# Substitutions in a minibinder against a Fusobacterium Rep protein

The target is the Initiator Rep protein domain-containing protein from Fusobacterium.

Target sequence: MFIKRNIYEYDIYKANISCLLEMGEINQEQYNMLKDIPKDERAKYVAAFEKLEADTSKGYHIFVEKSLEKFKKLNNIEEKNIIEIVFDAIWIDKEVNNLQVTKNIRFTCKRKASSVLEIGKVKFYFNSTDNTFFQRGLGKKESPWFKIIKEYMRLSEIGDVEKLNKFIFDFKEKYINKNLNKEFYQNLIPKMDNIELLKNLY

Starting binder: MTIEELEELLGEEIFEEIEEGFWFRSLDYKEIIEILKKNGVSRKDRKLIFEEYGFEVSIFLPDVENIDEYFDEDEE

The two are predicted to dock like this:
Amino acid sequence: MFIKRNIYEYDIYKANISCLLEMGEINQEQYNMLKDIPKDERAKYVAAFEKLEADTSKGYHIFVEKSLEKFKKLNNIEEKNIIEIVFDAIWIDKEVNNLQVTKNIRFTCKRKASSVLEIGKVKFYFNSTDNTFFQRGLGKKESPWFKIIKEYMRLSEIGDVEKLNKFIFDFKEKYINKNLNKEFYQNLIPKMDNIELLKNLY
Amino acid sequence: MTIEELEELLGEEIFEEIEEGFWFRSLDYKEIIEILKKNGVSRKDRKLIFEEYGFEVSIFLPDVENIDEYFDEDEE
């Protein structure tokens, strides 16, 4: 069980048309026209190429993998820096500056998290700045225990070991004594509205 | 068995009772096991369900609950 700090998600800017341009399936003029139209309209044009691109879906995945390898090399990203990779998105524990990987392939920072808690295949992402929390790797979408995990991560970021240990002890006492209910979990959140804390963590 | 398949098998009312049993301790683990047995959930599937719901407990309270104790006995 490890907590890592300063988490960044990077992905490929307009990956589908950028990949088509790099592969030579469209030219620069076509790219320039497509990049400035709304995403849903752009998808109609890309779909027209899909009839001719049955084999390029295979090439597209390989191309994304090669772009990620170049991105890692350009920024000296080692396996210890990588939280996870989800298709063209990579979550890493450092900010990087070498975003233009090839002529036509550029990575952008899409998301930030102040910390991630890793337990086996499960990742809990917390951003103390905007109070956002999500998980990847559990089969359930909701759990009132996510509030307990979120509060644990918040207290861990503060670094007050005594408050953290008291929180865990108090929760353990409520669990043993069967003093958990909907009201307990509903009342947990109001302590997260501290604007001063959010300001200090950026 | 997935959590969605479990809900379909048990129906909404019993499924909610099981979830609240895990989340709030409104049922002891032995009581949850008996409900699952009565509804035809295999030993293998009961173990998977306990792993899914017991994950958070195993992180923060590993010395309070030992899920393996509920599956060490022979069952038919």

Every structure and outcome here is a computed prediction, with nothing measured in a lab.

## 1. W23->S

Binder W23, in helix 2, rests against target S143 and P144 and forms backbone hydrogen bonds with W145 and Y185. The serine variant is a far poorer predicted binder and cannot be placed reliably on the target. A small polar side chain probably covers too little of the surface beside the proline.

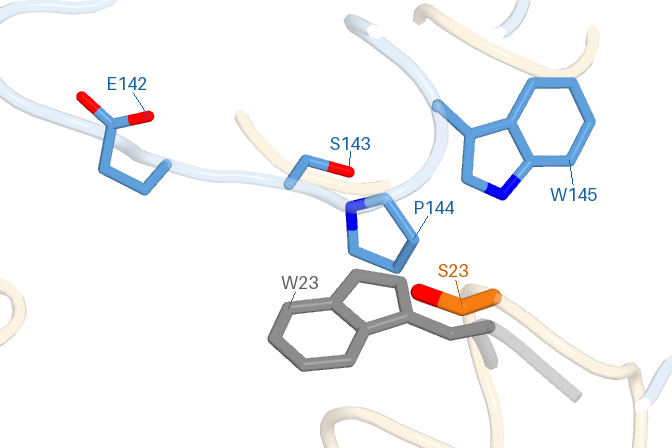
W23->S near target S143, P144 and W145, with the old side chain gray, the new one orange and target residues blue. Dashes in these pictures mark polar contacts in a single prediction; some don't hold up in repeat predictions, and the text doesn't count them.

## 2. F55->L

In binder helix 4, F55 sits against a hydrophobic patch formed by target I119, V122, F124 and L138. With leucine, predicted binding is essentially unchanged, so the starting sequence remains the working design. L55 reaches the same residues, suggesting that the patch needs nonpolar bulk but no aromatic ring.

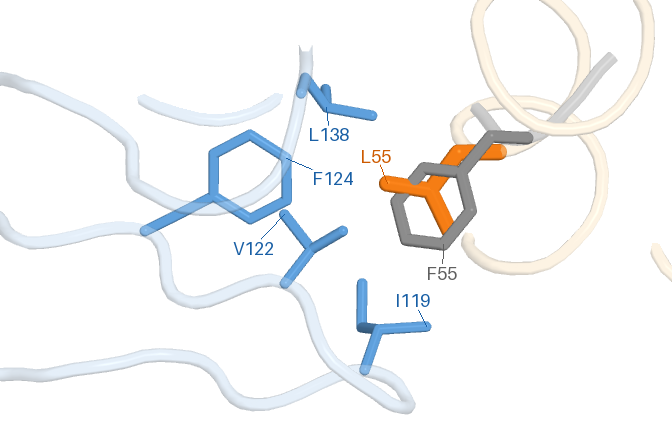
F55->L beside target I119, V122, F124 and L138.

## 3. F60->H

Further along helix 4, binder F60 contacts target I149, Y152 and I168. The variant is expected to be a weaker binder, and its position on the target is uncertain. Histidine keeps a ring, but its polar nitrogens are probably ill suited to these hydrophobic neighbours.

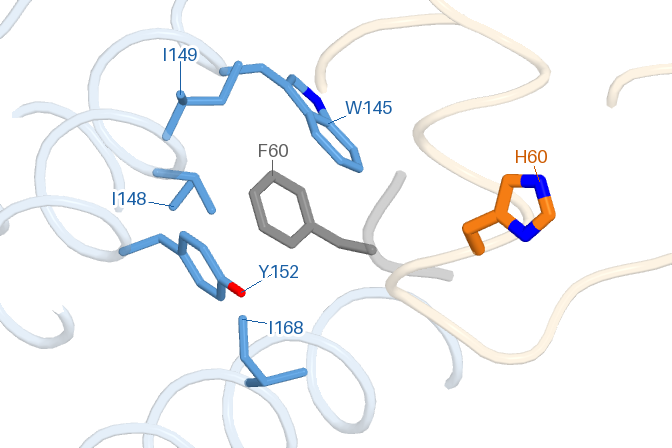
F60->H, laid onto the earlier design's pose, with target W145, I148, I149, Y152 and I168.

## 4. F24->M

Binder F24, in helix 2, lies against target L180, N181, K182 and Y185. Methionine makes a poorer predicted binder. It misses L180 while keeping the other contacts, and farther away binder V64 loses target K172 and I176. Small gains at binder W23 and F60 do not compensate. A flexible chain may fill this site less well than a flat ring.

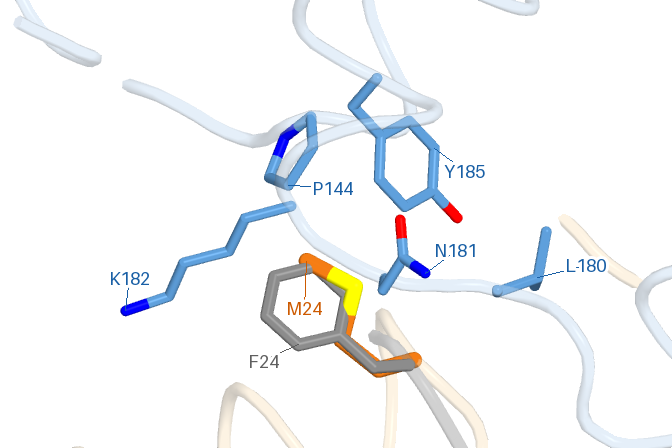
F24->M among target P144, L180, N181, K182 and Y185.

## 5. V64->N

V64, in the loop after binder helix 4, touches target K172, Y175 and I176. A weaker binder is expected with asparagine. N64 makes no consistent contact and the binder shifts, gaining some interactions but losing those of its W23 with target S143 and W145, and of its F55 with target I119. The polar amide is probably a poor substitute for valine on this largely nonpolar surface.

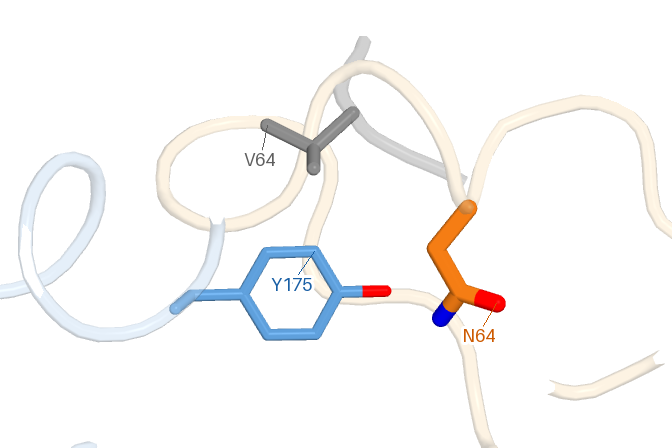
V64->N near target Y175, with the old binder laid onto the new pose.

## 6. Y53->W

Binder Y53, in helix 4, leans on target K140. The tryptophan variant is a much poorer predicted binder, with no dependable placement. The larger ring may not fit, though the tyrosine's modest contact does little to explain so large a drop.

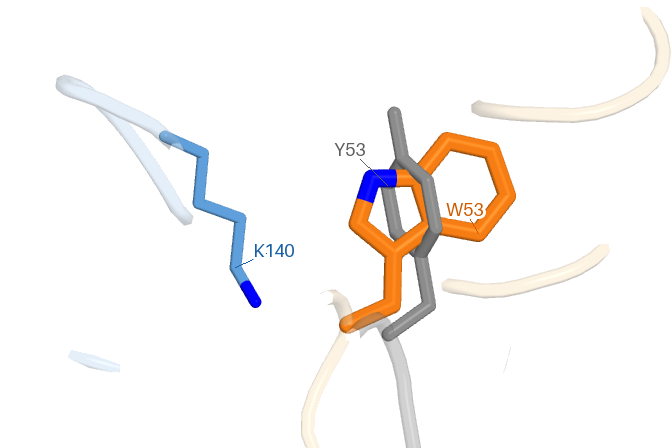
Y53->W, laid onto the earlier design's pose, beside target K140.

## 7. E56->H

Binder E56, in helix 4, forms a salt bridge with target K140 and touches W145 and I149. This variant is a better predicted binder and becomes the working design.

H56 keeps only the W145 contact. Target K140 now pairs with binder E19 and touches binder W23. Meanwhile, W23 loses its contact with target S143 and its backbone hydrogen bond to W145, and binder E52 loses the bond from its own backbone to K140. A mostly neutral ring may suit the W145 surface better than a carboxylate, with E19 taking over the charge pairing.

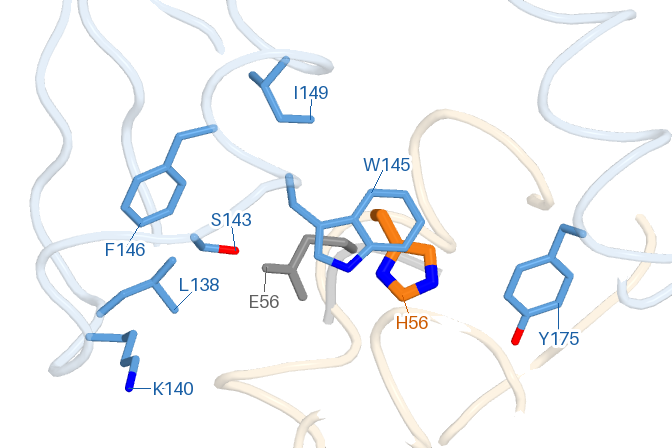
E56->H with target L138, K140, S143, W145, F146, I149 and Y175.

## 8. R25->G

In the working design, binder R25, in the loop after helix 2, hydrogen-bonds to the backbone of target Y175. It also lies along Y175 and K178, despite sharing the lysine's positive charge. Glycine is expected to give a far weaker binder, and no trustworthy complex emerges. Losing the arginine's interactions, and perhaps loosening the loop, seems to outweigh any relief from charge repulsion.

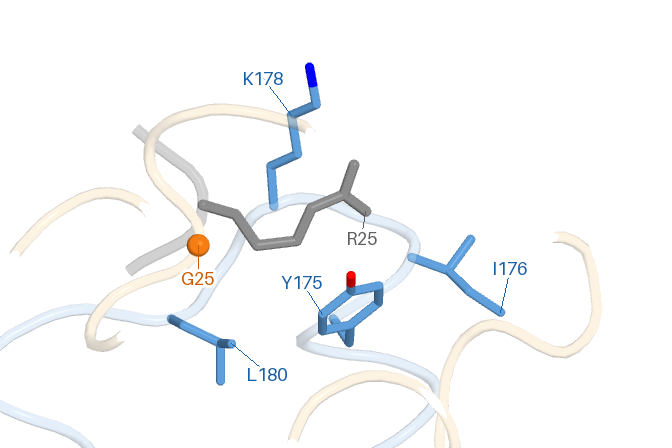
R25->G, laid onto the earlier design's pose, with target Y175, I176, K178 and L180.

## 9. D63->Q

D63, in the loop after binder helix 4, makes a salt bridge with target K172. The result is a poorer predicted binder. Q63 finds no lasting partner, and binder F60 loses target I168. The negative charge probably helps secure this end of the interface, which a neutral amide does less well.

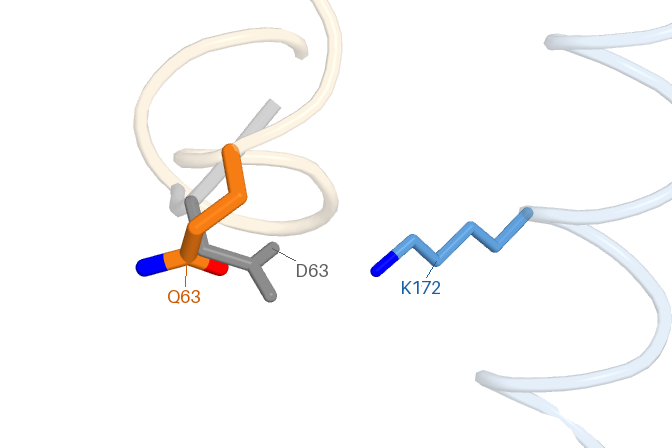
D63->Q beside target K172.

## 10. F60->T

Binder F60 now nestles among target I148, I149, Y152, F167, I168 and F171. With threonine, the variant is expected to be a much weaker binder, and its binding position is unresolved. Threonine is both small and polar, so it likely leaves the pocket underfilled. Together with the histidine variant, this points to a need for a large hydrophobic side chain.

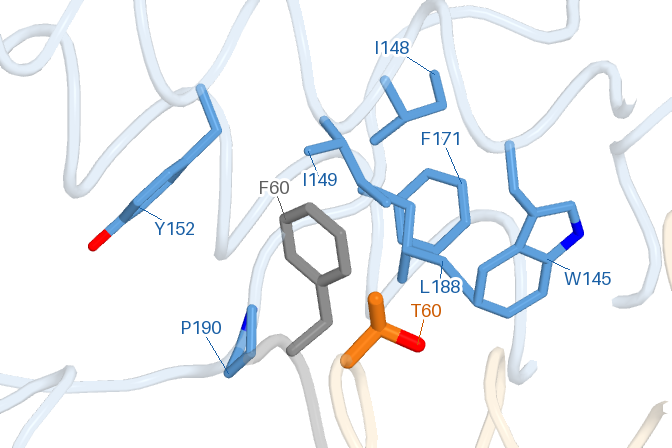
F60->T with target W145, I148, I149, Y152, F171, L188 and P190.

## 11. E52->R

Binder E52, in helix 4, touches target L138 and G139 and hydrogen-bonds to the backbone of G139 and K140. Charge reversal yields a poorer predicted binder. R52 retains only L138, and binder E19 and W23 both lose target K140. New contacts from binder E7 and F15 to target K141 do not make up for this. Arginine cannot accept hydrogen bonds from backbone NH groups as glutamate can, and it may also repel K140.

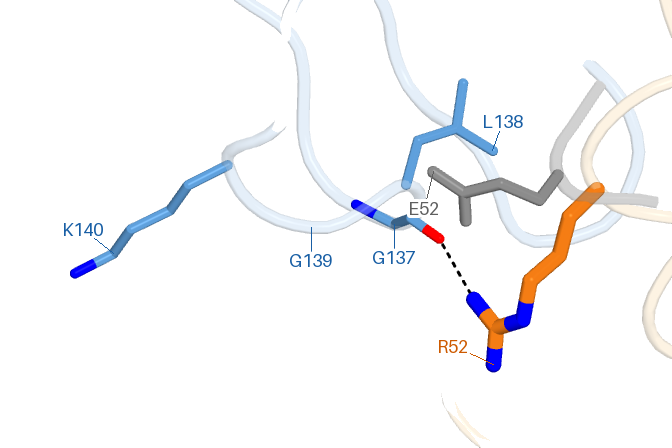
E52->R along target G137, L138, G139 and K140.

## 12. V64->F

In the working design, binder V64 contacts target K172 and I176. The phenylalanine variant is expected to be a weaker binder. F64 touches Y175 and I176 but leaves K172. That lysine gains a hydrogen bond from the binder's F60 backbone while losing its salt bridge with D63. Since asparagine also fares worse, the position seems to favor a side chain that is both compact and nonpolar.

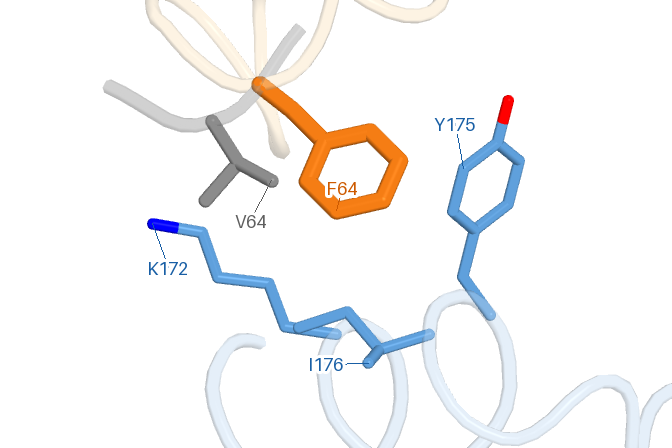
V64->F with target K172, Y175 and I176.

## 13. F24->I

Binder F24 still spans target L180, N181, K182 and Y185. Isoleucine gives a poorer predicted binder. I24 misses K182, which pairs with binder E20 instead, while binder W23 loses target K140 and binder E52 loses target G139. Like methionine, isoleucine covers only part of the site, suggesting that the ring's breadth matters as well as its hydrophobicity.

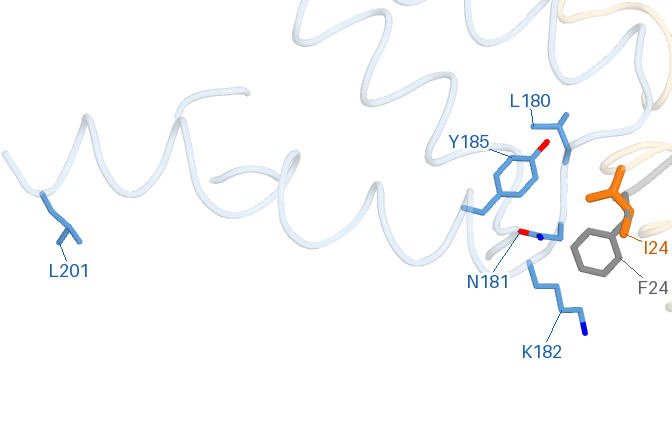
F24->I among target L180, N181, K182, Y185 and L201.

## 14. E19->H

Binder E19, in helix 2, holds the salt bridge to target K140 that arose with H56. This substitution produces a far poorer predicted binder, whose placement is unreliable. With E56 already replaced, removing E19 probably leaves the lysine without a suitable acidic partner.

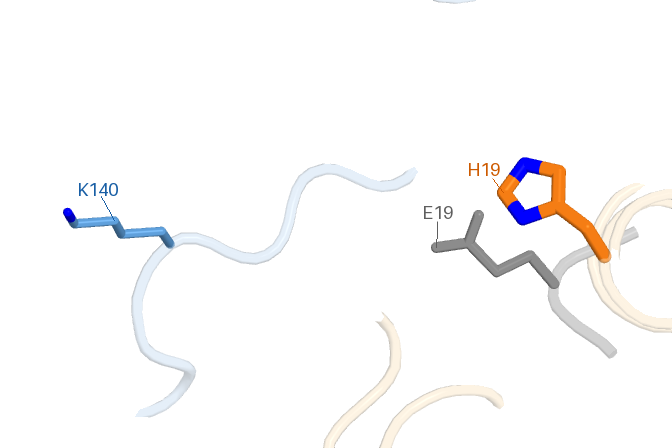
E19->H beside target K140.

## 15. L61->Y

Binder L61, just past helix 4, lies against target K172 and Y175. A much weaker binder is expected from tyrosine, and the complex has no well-defined arrangement. The longer, rigid ring and its hydroxyl may be hard to accommodate against this target helix.

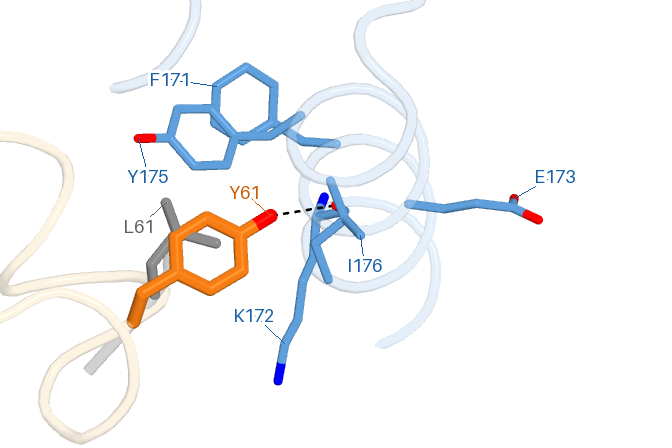
L61->Y near target F171, K172, E173, Y175 and I176.

## 16. W23->A

Binder W23 now touches target K140, P144 and W145, with a backbone hydrogen bond to Y185. The alanine variant is a poorer predicted binder. A23 keeps P144 and the backbone bond but loses K140 and W145, while binder Y53 picks up K140. As with serine, the lost ring surface is the likely cause. The drop is milder than serine's, although the two substitutions are made in different working designs.

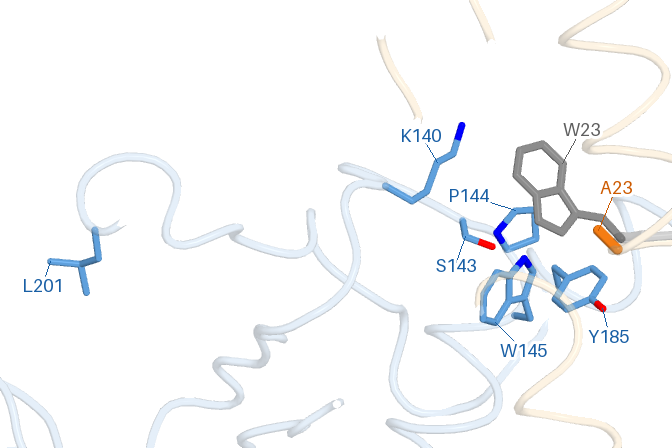
W23->A with target K140, S143, P144, W145, Y185 and L201.

## 17. F55->L

With H56 beside it, binder F55 contacts target I119, F124, L138, W145, F146 and I149. Leucine here makes a far better predicted binder, and the variant becomes the working design.

L55 sits against target I119, V122, F124 and W145. Binder H56 gains target F171, while binder W23 loses target W145. The same substitution made no real difference alongside E56, so its benefit appears to depend on the neighbouring residue. The smaller leucine may let helix 4 settle so that H56 reaches F171, though the contacts do not fully explain the size of the gain.

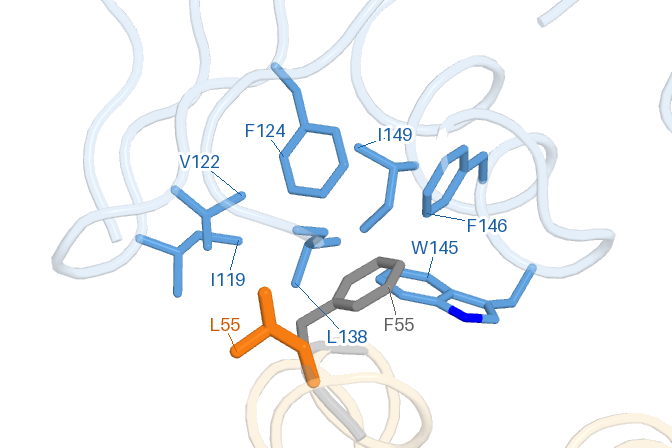
F55->L with target I119, V122, F124, L138, W145, F146 and I149.

## 18. E19->L

Binder E19 remains paired with target K140 in the new working design. The leucine variant is expected to be a far weaker binder and finds no convincing position on the target, so E19 stays. Neither histidine nor leucine supplies a negative charge, the likely requirement at this position once E56 is gone.

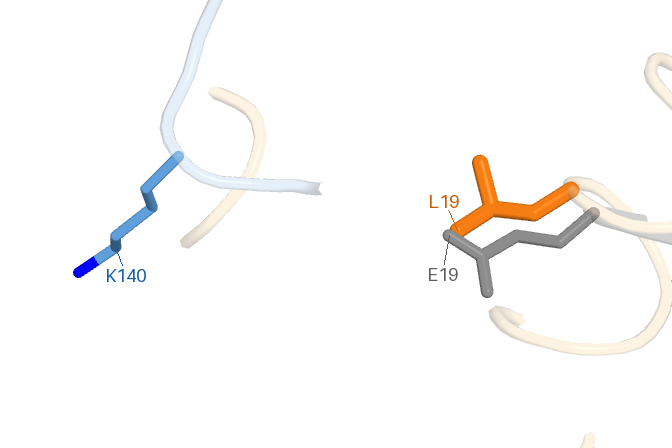
E19->L beside target K140.

## The final design

The best design is variant 17, carrying F55->L + E56->H. It is a far better predicted binder than the start, and its interface is modelled with confidence.

Final binder: MTIEELEELLGEEIFEEIEEGFWFRSLDYKEIIEILKKNGVSRKDRKLIFEEYGLHVSIFLPDVENIDEYFDEDEE

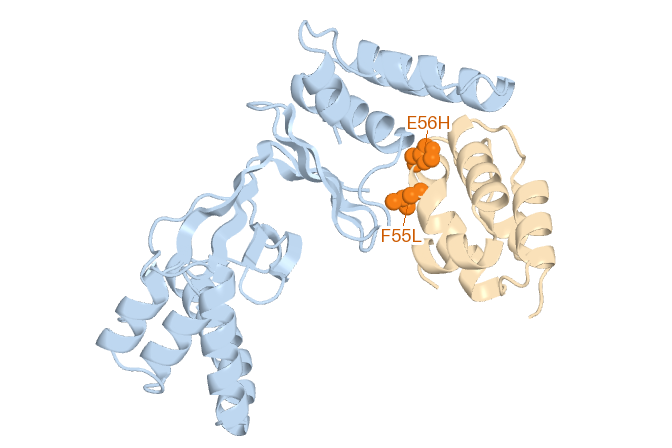
The whole final complex, with the target pale blue, the binder pale orange and the side chains that differ from the start as orange spheres.

## What this target wants from a binder

The predictions favor a hydrophobic centre built on binder helix 4. F60 fills the pocket lined by target I148, I149, Y152, I168 and F171, where smaller, more polar residues fare worse. L55 covers target I119, V122 and F124, and H56 lies against target W145 and F171. Histidine at 56 helps by itself, whereas leucine at 55 helps only in its company.

On binder helix 2, broad aromatic side chains are preferred: W23 against target K140 and P144, and F24 across target L180 to K182 and Y185. The surface formed by target K172, Y175 and I176 suits the modest aliphatic side chains of binder L61 and V64.

Around these sites, the predictions favor specific polar partners. Binder E19 pairs with target K140, and binder D63 with target K172. Binder E52 bonds to the target backbone at G139 and K140, and binder R25 to the backbone at Y175.

The changes to avoid, by these predictions, are removing or reversing those acidic charges, stripping the side chain from R25, giving up the rings at binder 23, 24 or 60, making 64 polar, and putting larger aromatics at 53, 61 or 64.